Designing a minibinder against ribosomal protein uL24

The target was uL24, a protein of the bacterial large ribosomal subunit. Its binding site, rich in lysine and arginine, took in the N-terminal segment and a group of strands and loops farther along the chain.

Target sequence: MYKIRLKKGDLVQVLSGKYKGKQGRVLATHAVENKVTVEGVNIVKKHQKPNKAHPQGGIVELTKPVPVSKVAIVDPSTKKPTRIGYALNKDGSKTRVYKSSGKEVKQEAPAKQTEAKQKETKVL

The starting binder, 64 residues long: SEEMVDEIGAALRAFVEDLTDFLMELVKRSGVDSEKLQRMIIEGENFLMDEIDRLHDRMMALVQ

All structures and binding effects described here were computed, and only experiments could confirm them.

Two binder helices faced the site. The first met target Tyr2, Lys3, Ser69, Gly92 and Lys94, while the second lay across Tyr86 and reached Arg5, Arg83 and Lys99. Each step modified the current lead, meaning the best design so far, and every substitution was in the binder.

Step 1 put leucine in place of Ala10 and asparagine in place of His56, and the variant was predicted to bind worse. Ala10 had rested against target Tyr2, while His56 only grazed target Ser69. The variant could not be placed reliably on the target. Leucine may have been too bulky, but neither substitution was tested alone.

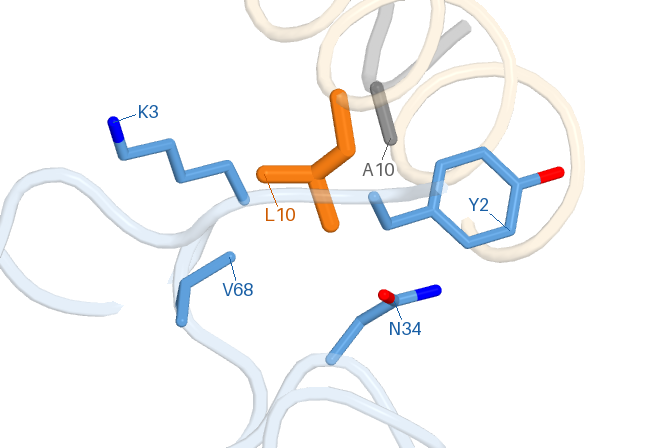
Leucine in place of Ala10 near target Tyr2, Lys3 and Asn34, with the old side chain gray, the new one orange and target residues blue. Each close-up shows one of several predicted models, with close polar atoms joined by dashes; some don't hold up in repeat predictions, and the text doesn't count them.

Step 2, leucine in place of Glu45 and methionine in place of Asn46, weakened predicted binding. Both original residues had leaned on target Tyr86, with Glu45 forming a salt bridge to target Lys94 and Asn46 a hydrogen bond to the Tyr86 backbone. No dependable pose emerged, plausibly because the hydrophobic replacements could not supply those polar links.

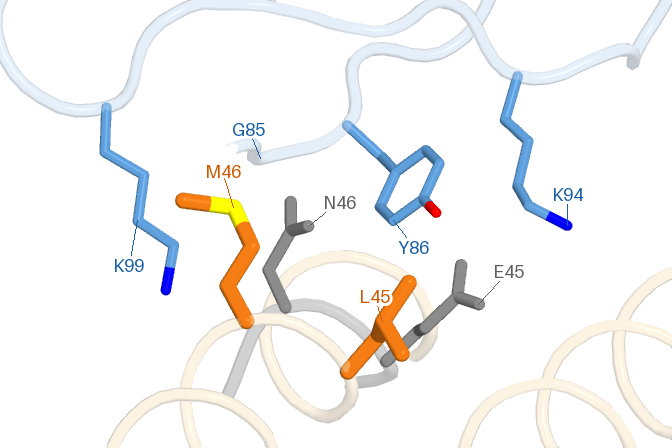
Leucine in place of Glu45 and methionine in place of Asn46, with target Tyr86, Lys94 and Lys99.

With alanine in place of Ile42 and proline in place of Asp57, step 3 was predicted to bind worse. Ile42 had covered target Tyr86, Ala87 and Lys94, and Asp57 had paired with target Arg83. Alanine removes packing surface, while proline removes the charge and strains a helix, so either could have left the pose as uncertain as it was.

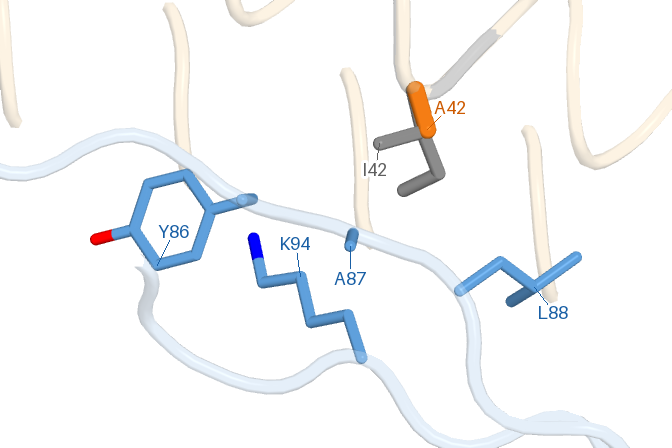
Alanine in place of Ile42, overlaid on the earlier pose beside target Tyr86, Ala87, Leu88 and Lys94.

Step 4 tried threonine in place of Glu7 and tryptophan in place of Glu17, leaving predicted binding about the same. Position 7 stayed at the fringe of target Tyr2. Tryptophan extended the contact at position 17 from target Lys3 to Ile4 and Arg5, but touching more residues brought no evident gain.

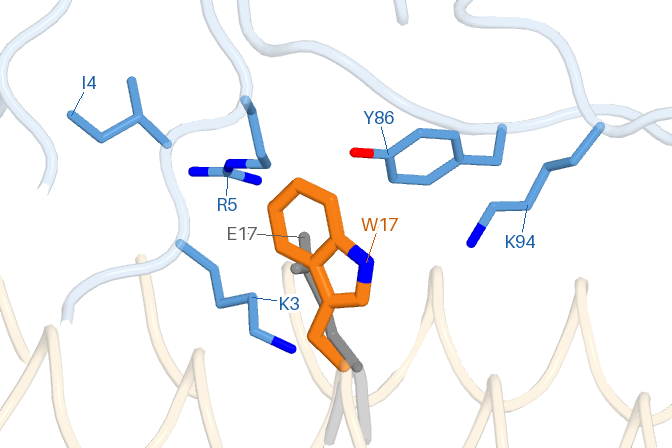
Tryptophan in place of Glu17, with target Lys3, Ile4 and Arg5.

In step 5, leucine in place of Gly44 and glutamate in place of Asp50 made little difference to the prediction. Position 44 had no lasting target contact either way. Asp50 had formed a salt bridge with target Lys99, which glutamate only brushed, suggesting that this bridge was dispensable.

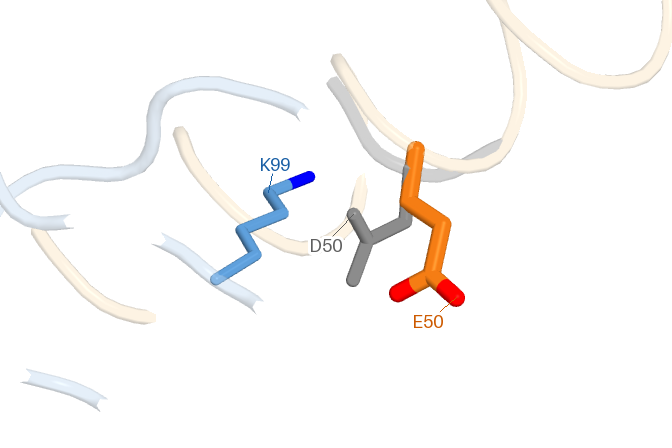
Glutamate in place of Asp50, with target Lys99.

Step 6, aspartate in place of Arg13, was predicted to bind about as well as the current lead. Arginine had sat near the like charges of target Arg5 and Arg83. Aspartate paired with Arg5, and binder Glu7 and Met49 gained packing, but binder Asp18 lost its bridge to target Lys3. These changes may have cancelled out.

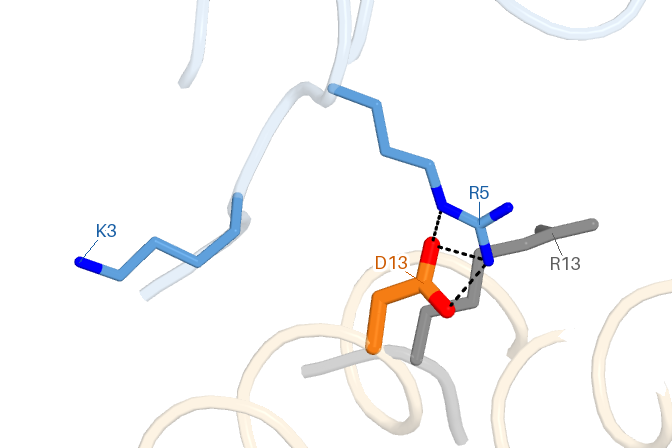
Aspartate in place of Arg13, with target Lys3 and Arg5.

Leucine in place of Asn46, in step 7, was predicted to bind worse. Leucine is similar in size to asparagine, but its side chain cannot hydrogen bond to the backbone of target Tyr86, and the variant had no trustworthy pose. Losing that bond might also have been enough to explain step 2.

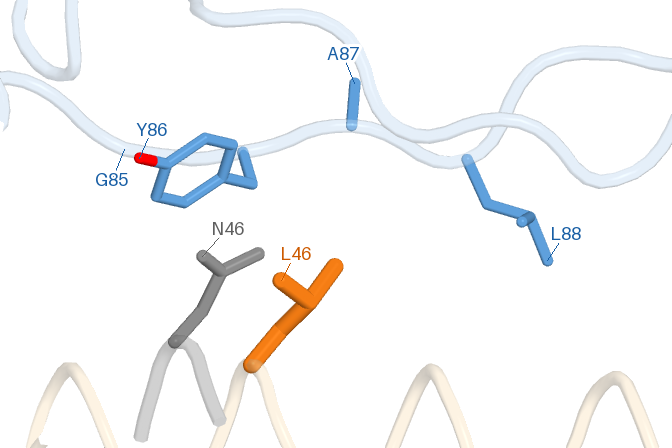
Leucine in place of Asn46, with target Gly85, Tyr86, Ala87 and Leu88.

Step 8 placed glutamate in place of Arg39, and predicted binding held level. Both side chains merely skimmed target Leu88, so the charge reversal probably had little to act on. The starting design remained the current lead.

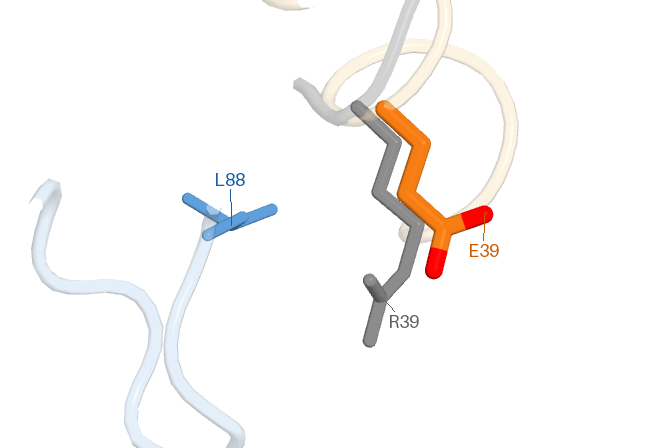
Glutamate in place of Arg39, with target Leu88.

Step 9, threonine in place of Ala14, was predicted to bind far better. Alanine had made no consistent contact, whereas threonine nestled against target Tyr2 and Lys3 and hydrogen bonded to the Lys3 backbone. Binder Asp18 also gained packing against Lys3. Threonine offers both a methyl group and a hydroxyl, which likely helped secure the target's N-terminal segment. This variant became the current lead.

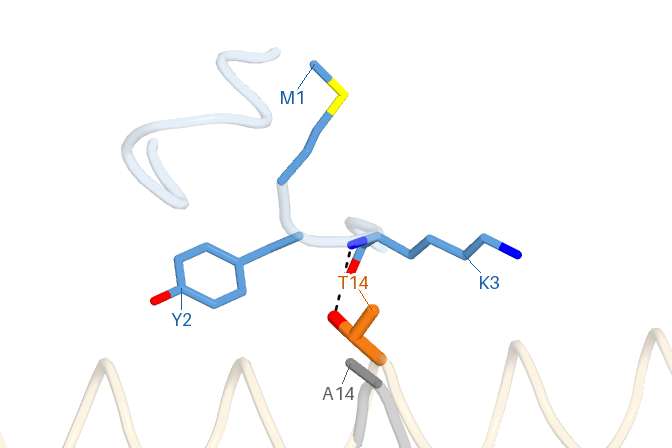
Threonine in place of Ala14, with target Met1, Tyr2 and Lys3.

In step 10, proline in place of Lys28 made predicted binding worse. Lysine had donated a hydrogen bond to the backbone of target Gly92, and proline kept no stable contact. The missing bond, a distorted helix or both could have been responsible.

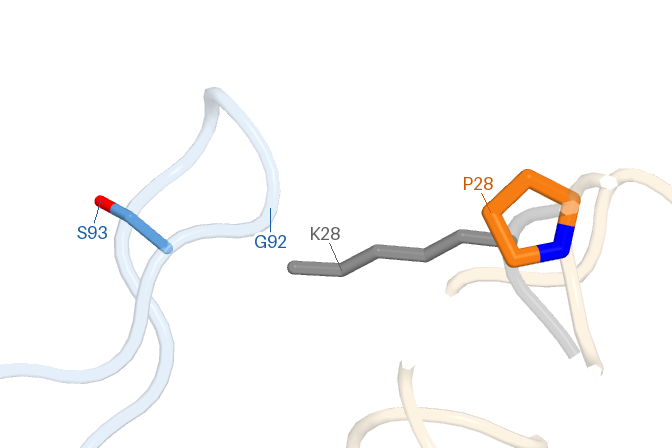
Proline in place of Lys28, with target Gly92 and Ser93.

Alanine in place of Gly44 left the prediction essentially unchanged in step 11. Neither residue engaged the target, and alanine's greater preference for helices gave no visible advantage.

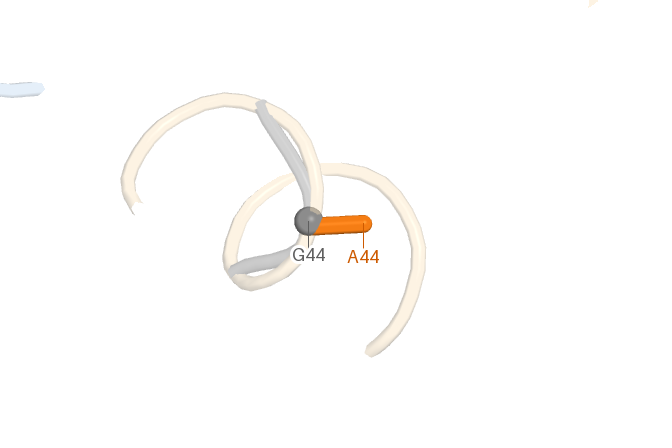
Alanine in place of Gly44, with no target residue near enough to draw.

Step 12 combined arginine in place of Glu7 with arginine in place of Ala11, for about the same predicted binding. Both positions only grazed target Tyr2 before and after, apparently lying far enough out to tolerate positive charge.

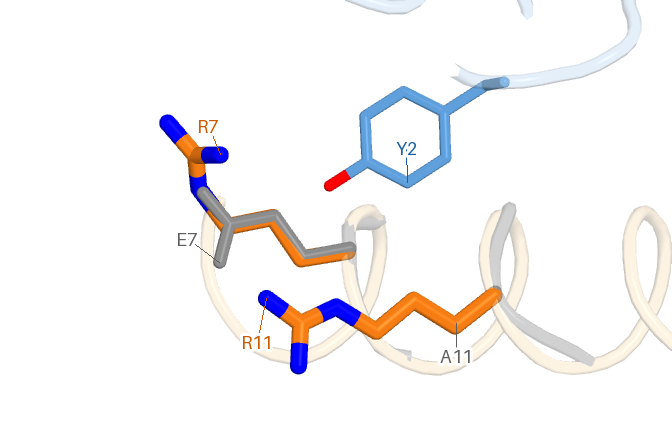
Arginine in place of both Glu7 and Ala11, with target Tyr2.

Step 13, arginine in place of Glu7 alone, was also predicted to be neutral. Contact with target Tyr2 stayed marginal, as it had with threonine. The current lead still differed from the start only at Thr14.

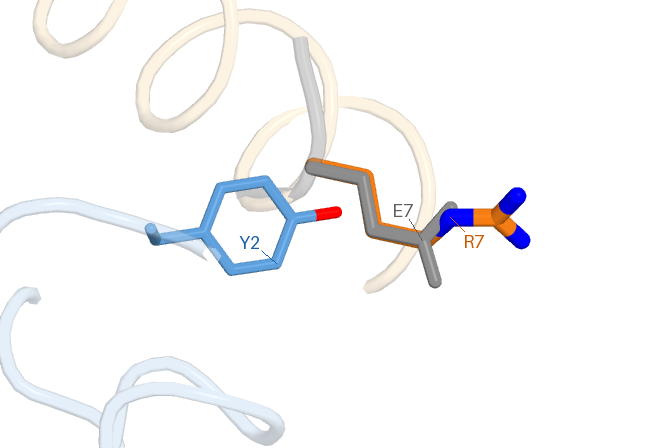
Arginine in place of Glu7, with target Tyr2.

Step 14 introduced serine in place of Thr20, alanine in place of Gly44, glutamate in place of Met49 and lysine in place of Asp57, and the result was predicted to bind better. Met49 had hardly reached target Arg5, but glutamate lay against it and formed salt bridges with target Arg83 and Lys99. Serine gave up a faint contact with target Lys94, position 44 stayed clear of the target, and Lys57 replaced a bridge to Arg83 with a nearby like charge.

Elsewhere, binder Glu17 and Glu45 gained bridges to target Arg5 as binder Asp53 lost its own, and binder Arg13 no longer sat close to that arginine. Glu17 also gained packing on target Tyr86, while binder Asp18 lost packing on target Lys3. An acid amid basic residues made Glu49 a plausible contributor, though it was never tested alone. All four substitutions were carried forward.

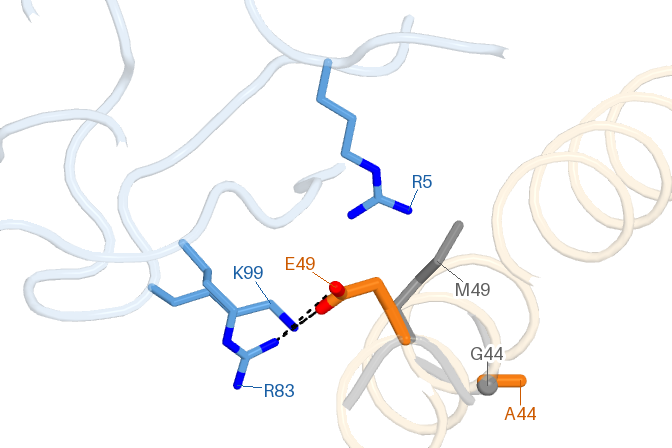
Glutamate in place of Met49 and alanine in place of Gly44, with the old binder overlaid on the new pose beside target Arg5, Arg83 and Lys99.

With threonine in place of Glu2 and leucine in place of Gln38, step 15 was predicted to bind better. Position 2 lost a glancing contact with target Lys70. Gln38 had only brushed target Leu88 and Gly92, whereas leucine settled against Leu88, and binder Met24 gained contact with target Lys94. The hydrophobic pairing seemed the likelier cause, although the substitutions were not separated. Both joined the current lead.

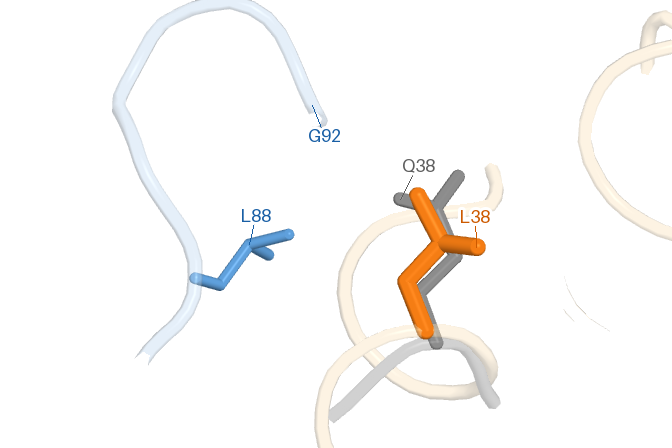
Leucine in place of Gln38, with target Leu88 and Gly92.

Step 16, methionine in place of Glu17, produced no clear change in predicted binding and was not kept. Glutamate had touched target Lys3, bridged to Arg5 and hydrogen bonded to Tyr86. Methionine lay against Lys3 and Arg5, and binder Asp18 regained packing against Lys3, perhaps offsetting the lost polar bonds.

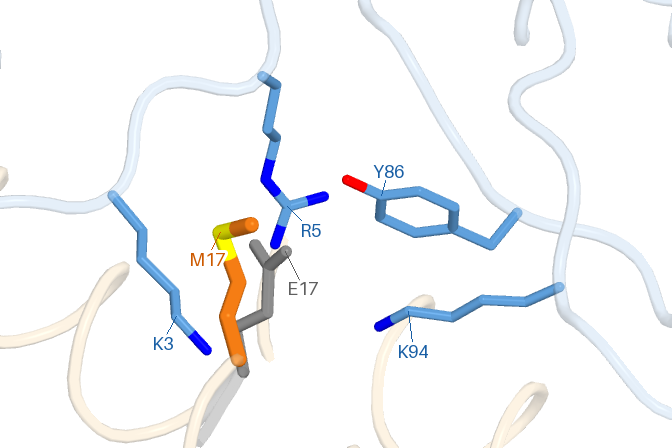
Methionine in place of Glu17, with target Lys3, Arg5 and Tyr86.

In step 17, aspartate in place of Asn46 was predicted to bind worse. Aspartate formed a salt bridge with target Lys99, but the hydrogen bonds to that residue and to the target's Tyr86 backbone disappeared, and binder Ile42 lost contact with target Ala87. Like leucine and methionine, aspartate lacks a side-chain hydrogen bond donor, which could explain all three results at this position.

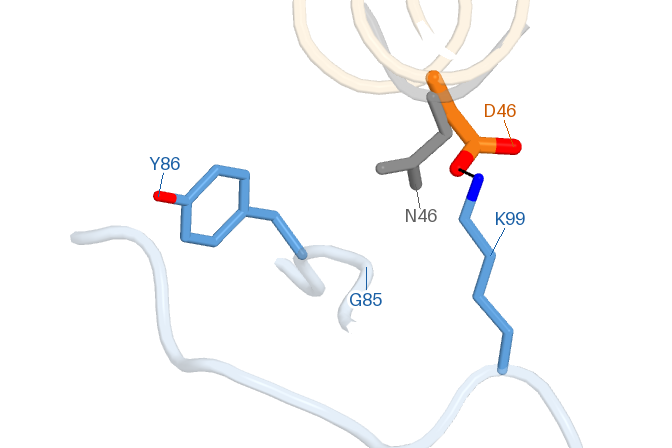
Aspartate in place of Asn46, with target Gly85, Tyr86 and Lys99.

The best design overall came from step 15 and was predicted to bind far better than the start. It carried Thr2, Thr14, Ser20, Leu38, Ala44, Glu49 and Lys57.

Final sequence: STEMVDEIGAALRTFVEDLSDFLMELVKRSGVDSEKLLRMIIEAENFLEDEIDRLHKRMMALVQ

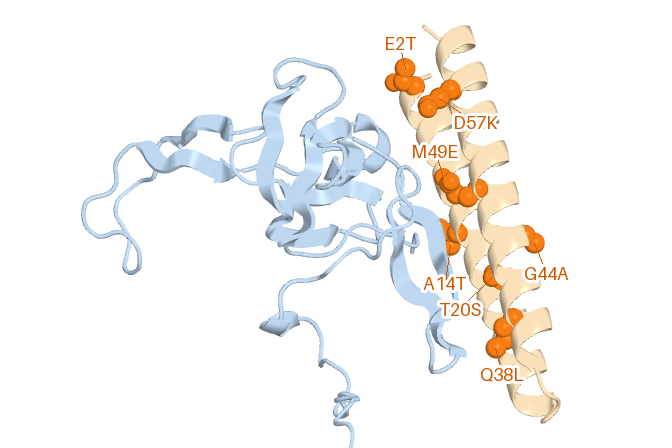
The final complex, with the target pale blue, the binder pale orange and side chains that differ from the start as orange spheres.

The predictions favored a binder that hydrogen bonded to the target's backbone, through threonine at position 14 for Lys3, asparagine at 46 for Tyr86 and probably lysine at 28 for Gly92. Hydrophobic side chains at 38 and 42 appeared to suit the target strand from Tyr86 to Leu88, though that evidence came from paired substitutions. Acids at binder positions 17, 18, 21, 45, 49, 50 and 53 complemented the basic surface, yet individual salt bridges were sometimes expendable, and adding one did not guarantee a gain. Positions 7, 11, 39 and 44 tolerated what was tried. The predictions argued against replacing Asn46 or putting proline in the helices and, less certainly, against enlarging Ala10 or shrinking Ile42.